Scientist: The target is oligoribonuclease from Pseudomonas: MTRSQRRLPWLDLETTGFTELFDRRVYEHRILEIGAVVTDEHFTVLASTSIVIQQPMVRVLELSDEAVTRMHTNNGLFDEVVKSFTTLKAAEHQLIQFYRQNGVSKKVEPLCGSGIHFDRMFIEAQMPELHDFLYYRNLDISSVKEFLKTVSPSFEPSKRQQHRALPDILESVAEAKTYRALLAPLLEQD

The starting nanobody, numbered sequentially along its chain, is: QVQLQESGGGLVQPGSSLRLSCAASGFTFSKYSMHWVRQAPGKGPEWVSIILASENLSNYATSVKGRFSISRDNPSKTLYLQMNSLRPEDSAVYYCARSDPDDANMLQTFEQGEYRGQGTQVTVSS

Computed backbone of the complex, before any changes:
Amino acid sequence: MTRSQRRLPWLDLETTGFTELFDRRVYEHRILEIGAVVTDEHFTVLASTSIVIQQPMVRVLELSDEAVTRMHTNNGLFDEVVKSFTTLKAAEHQLIQFYRQNGVSKKVEPLCGSGIHFDRMFIEAQMPELHDFLYYRNLDISSVKEFLKTVSPSFEPSKRQQHRALPDILESVAEAKTYRALLAPLLEQD
Amino acid sequence: QVQLQESGGGLVQPGSSLRLSCAASGFTFSKYSMHWVRQAPGKGPEWVSIILASENLSNYATSVKGRFSISRDNPSKTLYLQMNSLRPEDSAVYYCARSDPDDANMLQTFEQGEYRGQGTQVTVSS
Repeated sequence: MTRSQRRLPWLDLETTGFTELFDRRVYEHRILEIGAVVTDEHFTVLASTSIVIQQPMVRVLELSDEAVTRMHTNNGLFDEVVKSFTTLKAAEHQLIQFYRQNGVSKKVEPLCGSGIHFDRMFIEAQMPELHDFLYYRNLDISSVKEFLKTVSPSFEPSKRQQHRALPDILESVAEAKTYRALLAPLLEQD
Repeated sequence: QVQLQESGGGLVQPGSSLRLSCAASGFTFSKYSMHWVRQAPGKGPEWVSIILASENLSNYATSVKGRFSISRDNPSKTLYLQMNSLRPEDSAVYYCARSDPDDANMLQTFEQGEYRGQGTQVTVSS
């Protein structure tokens, strides 16, 4: 044990709104679920957690458009939100503790995920202690995918997207492993 | 003050239908979302359905979706729950409740006893 393993924080959010194109509804939209994973630098999953957030269901239904409502009704997320007693504040604290307990240091490693700037908008607006814990840099798998498409336009990894935070972030970790496997032999040669 | 009175429960066979009613008074009914909660003996409360005030939007727990239908009649200040294809696991006391937009957890608010009725018993048995 001559060197500590890197511990990378992964995160995905499920919310009432995802298509905030023309107004500032990101501050009105609600976080419904947080999926979090810690990996090493090889993207091996070391720990995972899922937290469903207590939310006022009248607000959740008012903010969720027809597509979001259908999705979260059918995948069971709304049933779990109704039952949850975990406030967003409590979830924020639990998530910071989860990362610390699994070796993630404050402001050291990039936040990992897919389309992470959307998650960052919610975190900055609604979870300021988590925002302060996380490093400002991102490891965004969707950006790596877009870069690979510039080399091979038909490149498209398979993805199921269940629209549940933990399953979806685990798919992003698996996607990252694929990209690492493509690149590692090239870098070893030099 | 806020008064809610459920009715229409009873003893029925599996596959039957029932229609529950909830008479409301003491508040401006048309301005509030309303919901149904059920509670079986020895179990915690279970959310069943909600209908919003503003757009007549409704939603259902996955356990009842496709079988139950929530509706309201604002002039008569009455909330309804049409229950079709009833199963033994639907047996419970059914309560109607008023929903506030900022109510962080409507099951917790329900357990505190605020803004709900006395309930009506539905028993589905062979």

Colleague: Every structure and change in binding here is a computational prediction, not an experimental observation.

Scientist: What does L107Y do? The binder's L107, in CDR3, rests against target V82.

Colleague: Predicted affinity falls sharply. The mutant has no reliable placement on the target, so its contacts can't be read. Tyrosine's larger, rigid ring may not fit where leucine meets the valine.

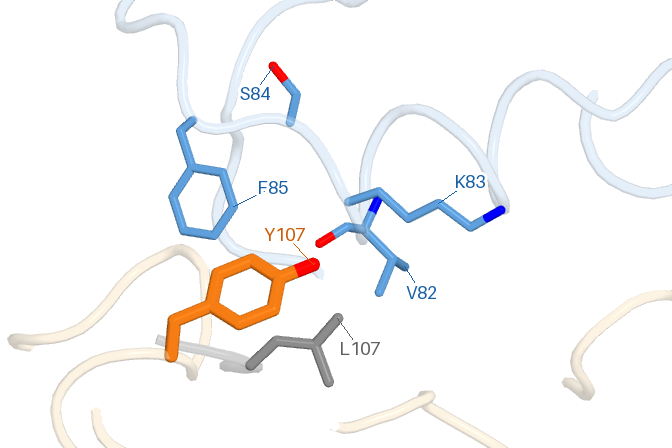
L107Y laid onto the parent's pose near target V82, K83, S84 and F85, with the old side chain gray, the new one orange and target residues blue. Throughout, dashed lines are the polar contacts of just the one model drawn; the text follows the consensus of the predictions, so the two can differ.

Scientist: And L52K, in CDR2? That leucine lies against L61 and E62 on a target helix.

Colleague: The modelled interaction gets much weaker, and the pose becomes uncertain. Lysine could in principle pair with target E62, but it probably costs more to lose the nonpolar contact and put a charge beside target L61.

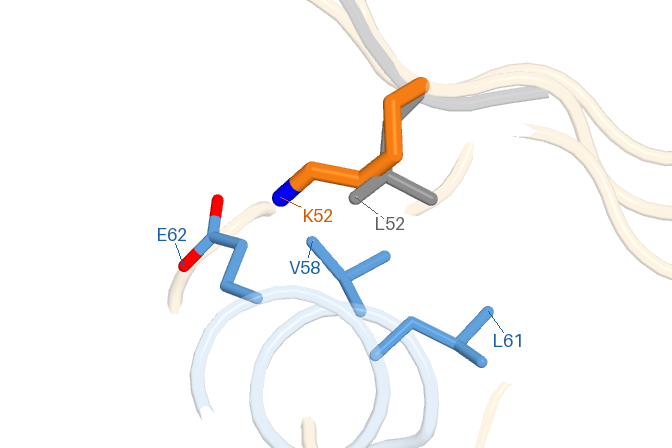
L52K laid onto the parent's pose, with target V58, L61 and E62.

Scientist: In CDR3, D103 only grazes target P56 and M57. How does D103Y fare?

Colleague: Predicted affinity falls a long way, with no dependable pose. Such faint contacts don't explain the loss, though a bulky ring might disturb the loop's shape.

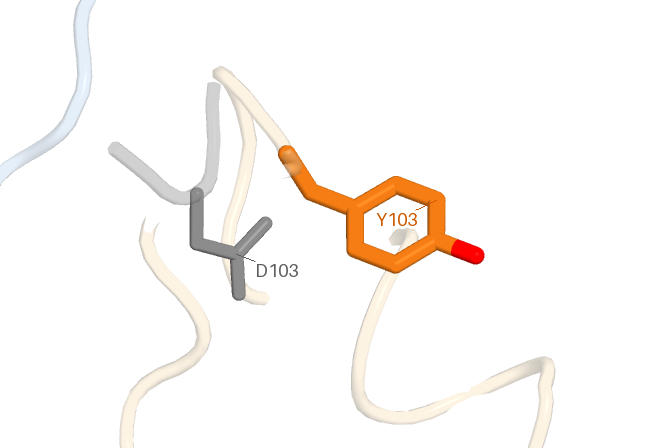
D103Y laid onto the parent's pose, with no target residue near enough to draw.

Scientist: What about L52F, again changing the leucine that meets target L61 and E62?

Colleague: The modelled interaction is far weaker, and no clear binding arrangement emerges. Phenylalanine is hydrophobic yet does poorly, as lysine does, which suggests that leucine's size and shape matter here too.

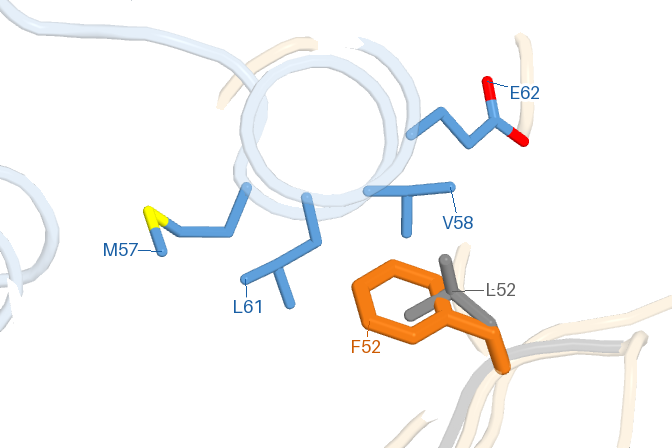
L52F overlaid on the parent's pose, beside target M57, V58, L61 and E62.

Scientist: Back at the binder leucine that touches target V82, what happens with L107T?

Colleague: There is a large fall in predicted affinity, and the binder can't be placed with confidence. Threonine is shorter and partly polar, so it likely covers the valine poorly.

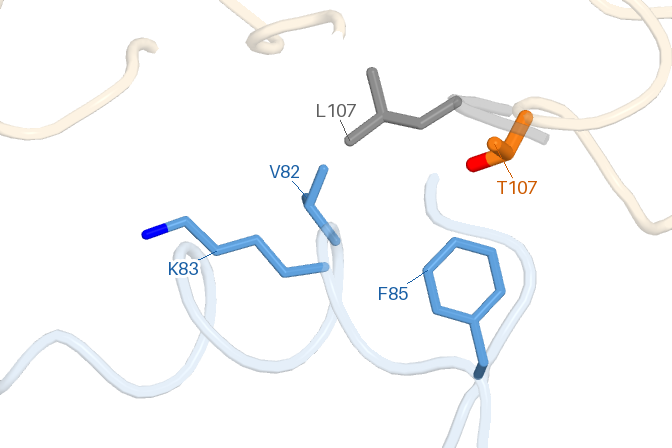
L107T overlaid on the parent's pose, near target V82, K83 and F85.

Scientist: And L107V, at that same contact with target V82?

Colleague: The modelled interaction again gets much weaker, without a trustworthy pose. Valine is nonpolar, so polarity can't be the whole explanation. Together, the tyrosine, threonine and valine mutants point to a need for leucine's particular reach and branching. The parent sequence is still the starting one.

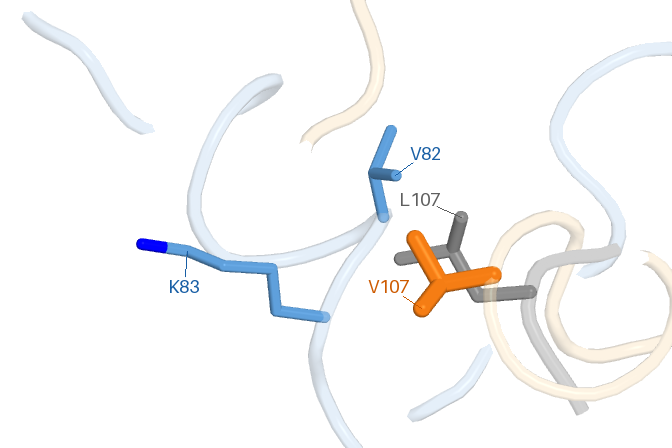
L107V with target V82 and K83.

Scientist: S33 in CDR1 just brushes target V58. What does S33A give?

Colleague: Predicted affinity rises, and S33A joins the parent sequence. Alanine touches target V58 just as lightly, while binder L52 loses its packing against target E62, so the contacts don't account for the gain. Possibly, removing a hydroxyl beside a nonpolar patch lowers the cost of shedding water.

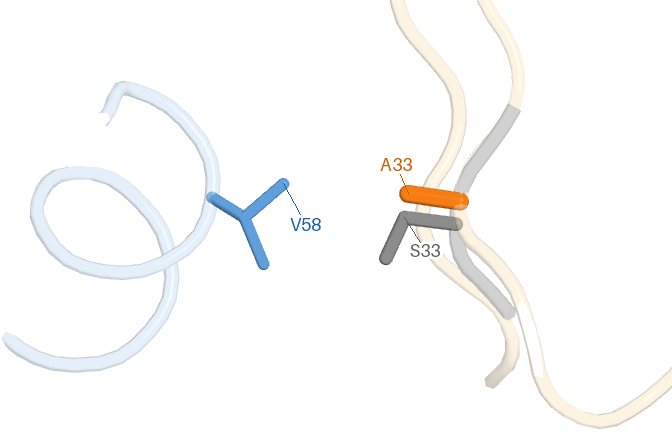
S33A beside target V58.

Scientist: What about I50N? This CDR2 isoleucine leans on target L61.

Colleague: Predicted affinity falls steeply from that of the new parent sequence, and the pose is unresolved. Asparagine is similar in size, but its amide needs hydrogen bonds that a leucine side chain can't supply, a plausible reason for the loss.

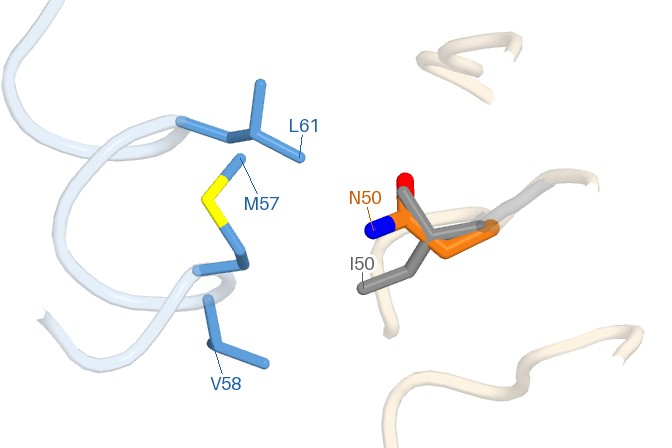
I50N laid onto the parent's pose, with target M57, V58 and L61.

Scientist: N59, also in CDR2, sits against target L61 and hydrogen-bonds to target T73. How does N59R do?

Colleague: It makes the modelled interaction much weaker, leaving no credible pose. Arginine can donate hydrogen bonds, but it may be too long to keep this one, and it brings a charge near the target's leucine.

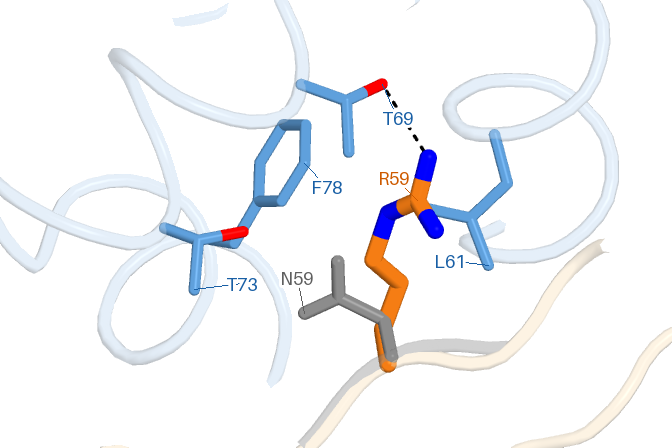
N59R with target L61, T69, T73 and F78.

Scientist: And D103E, at the CDR3 aspartate that skims target P56 and M57?

Colleague: Predicted affinity is about the same, so the aspartate stays. Glutamate makes only a glancing contact with target P56. Set beside the tyrosine mutant, this suggests that a little extra length is tolerated if the side chain stays acidic and slender.

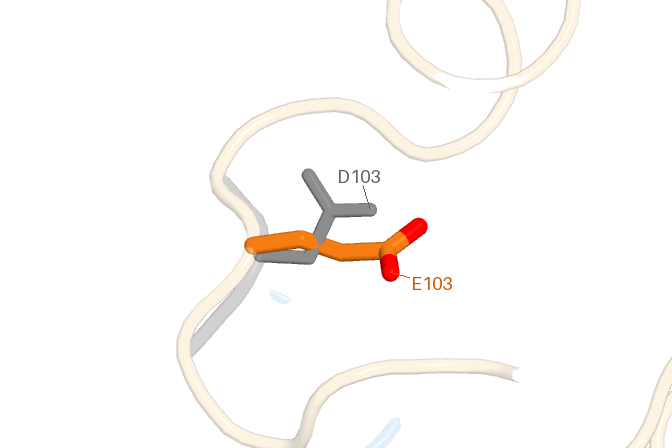
D103E, with no target residue close enough to be shown.

Scientist: With S33A present, binder L107 contacts both V82 and K83 of the target. What does L107Y do in this background?

Colleague: Predicted affinity falls heavily here too, with no reliable pose. The CDR1 mutation apparently does nothing to make room for a ring at this position.

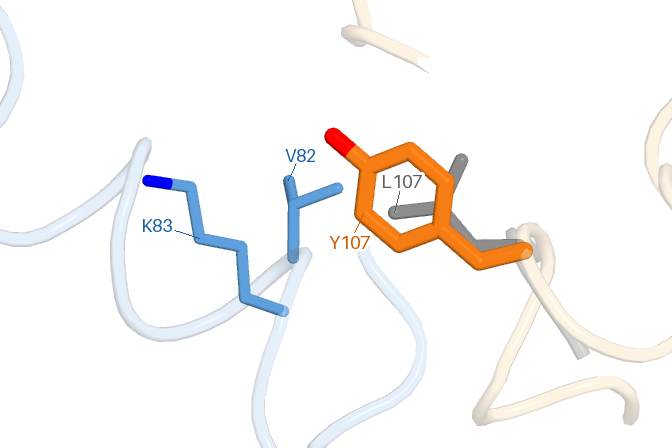
L107Y next to target V82 and K83.

Scientist: How about I50W, replacing the isoleucine that lies on target L61?

Colleague: The modelled interaction gets far weaker, and the binder's placement is uncertain. Tryptophan probably overfills the space. Taken with asparagine, it implies that this position needs a side chain that is both nonpolar and moderate in size.

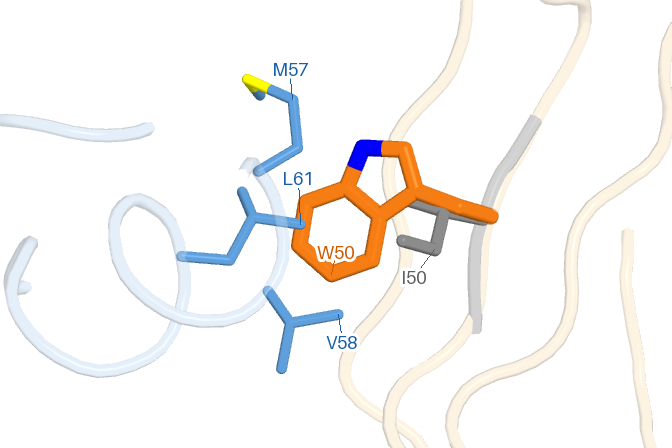
I50W overlaid on the parent's pose, near target M57, V58 and L61.

Scientist: M106 in CDR3 touches target M57 and V82. What comes of M106F?

Colleague: Predicted affinity rises greatly, and the parent sequence now carries M106F along with S33A. The phenylalanine itself makes no consistent contact with the target. Elsewhere, packing is gained between binder I50 and target M57, binder P101 and target V58, and binder A104 and target Q55, while binder N105 loses its hydrogen bond to the backbone of target S84. The benefit looks indirect: the ring may settle CDR3 into a shape that presents other residues better.

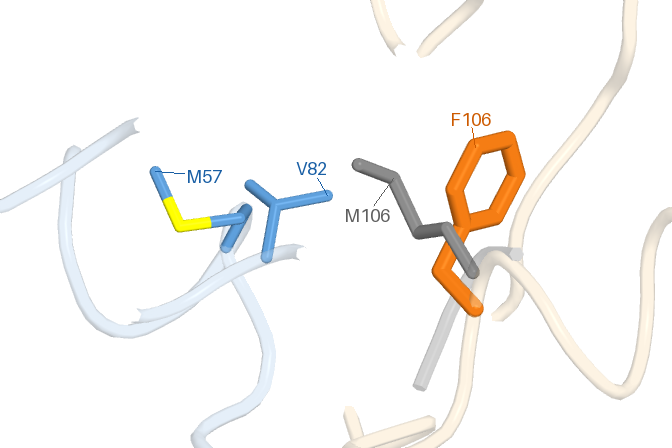
M106F with target M57 and V82.

Scientist: What does P101D do to the CDR3 proline resting on target V58?

Colleague: The modelled interaction is essentially unchanged, and proline is kept. Aspartate still lies against target V58, although it comes close to the like-charged target E62. The contact apparently doesn't require a proline ring, and any repulsion seems small or offset.

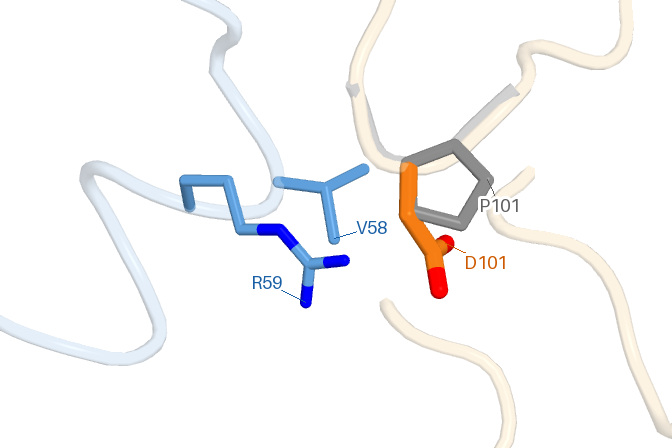
P101D near target V58 and R59.

Scientist: In the parent sequence, N105 of CDR3 hydrogen-bonds to target Q54. What about N105G?

Colleague: Predicted affinity holds roughly level, so the mutation isn't carried forward. Glycine loses the bond and hardly reaches target Q54. That bond may be worth little, since water can satisfy both amides instead.

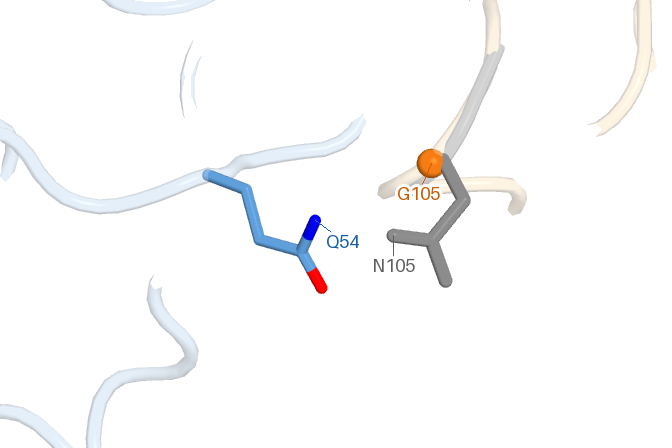
N105G beside target Q54.

Scientist: And N59T, at the CDR2 asparagine that contacts target L61 and hydrogen-bonds to target T73?

Colleague: The modelled interaction gets stronger, and N59T enters the parent sequence. Threonine keeps both contacts and adds packing against target F78. Nearby, binder L52 regains target E62 and binder L57 meets target L61, while binder I50 gives up its packing on that leucine. Unlike the long arginine, threonine offers a hydroxyl and a methyl in a compact shape, which likely suits this partly polar, partly hydrophobic spot.

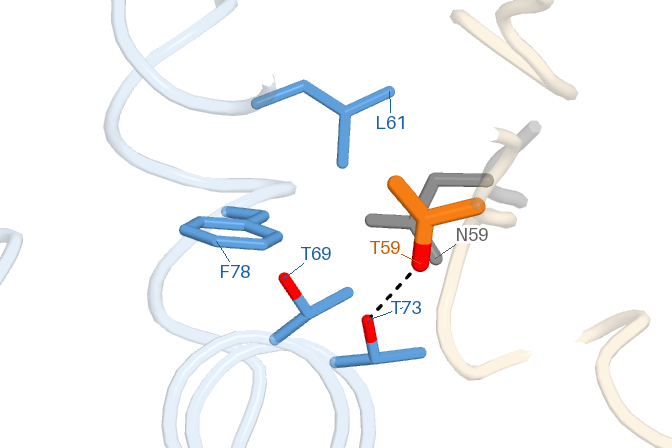
N59T with target L61, T69, T73 and F78.

Scientist: Its neighbour in the binder, S58, makes slight contact with target L61. How does S58M fare?

Colleague: There is no real change in predicted affinity, and serine stays. Methionine also only brushes target L61, so its extra nonpolar surface probably lies away from the interface.

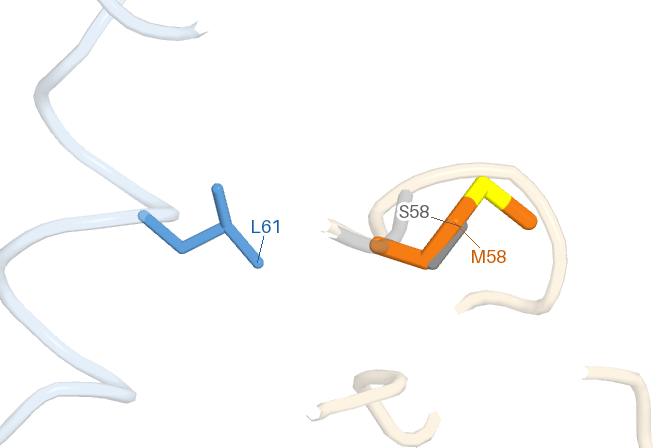
S58M near target L61.

Scientist: What about Q108L? In the parent sequence, this CDR3 glutamine has no lasting contact with the target.

Colleague: The modelled interaction stays about as strong, and glutamine is retained. Leucine just grazes target F85, presumably burying too little surface to matter.

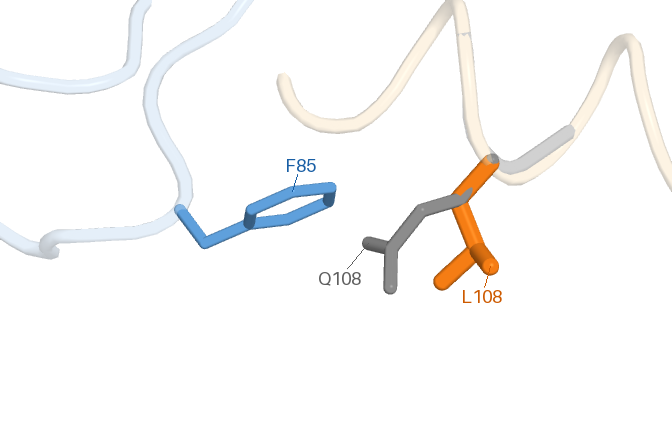
Q108L beside target F85.

Scientist: Which design comes out best overall?

Colleague: The one with S33A, M106F and N59T, which has a confidently modelled interface and a predicted affinity far above the start. Its sequence is: QVQLQESGGGLVQPGSSLRLSCAASGFTFSKYAMHWVRQAPGKGPEWVSIILASENLSTYATSVKGRFSISRDNPSKTLYLQMNSLRPEDSAVYYCARSDPDDANFLQTFEQGEYRGQGTQVTVSS

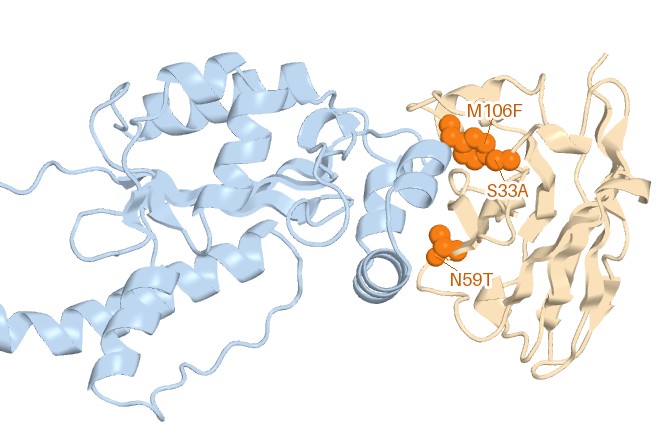
The whole final complex, with the target pale blue, the binder pale orange and the side chains that differ from the start as orange spheres.

Scientist: So what does this target want from a binder?

Colleague: The predictions favor closely fitted aliphatic side chains on two helical patches. On one, binder I50, L52, L57 and P101 together cover target M57, V58, L61 and E62. On the other, binder L107 meets target V82 and K83, with framework W47 also against that valine. Binder position 59 does best with compact threonine, which hydrogen-bonds to target T73 while touching target L61 and F78.

Polar contacts accompany this packing. Binder D102 forms a salt bridge with target R59, and binder T62 hydrogen-bonds to target D79 and the backbone of target T73, though no mutant tests their worth. The predictions also favor alanine at binder position 33 and phenylalanine at 106, so residues with little direct contact deserve attention. The mutations at binder positions 58, 101, 105 and 108 make little difference.

What the predictions disfavor in the binder is an aromatic ring at 50, 52, 103 or 107, a long positive side chain at 52 or 59, a polar amide at 50, and a shorter, beta-branched residue at 107. At the main packing positions, they favor a side chain that matches the space as well as being hydrophobic.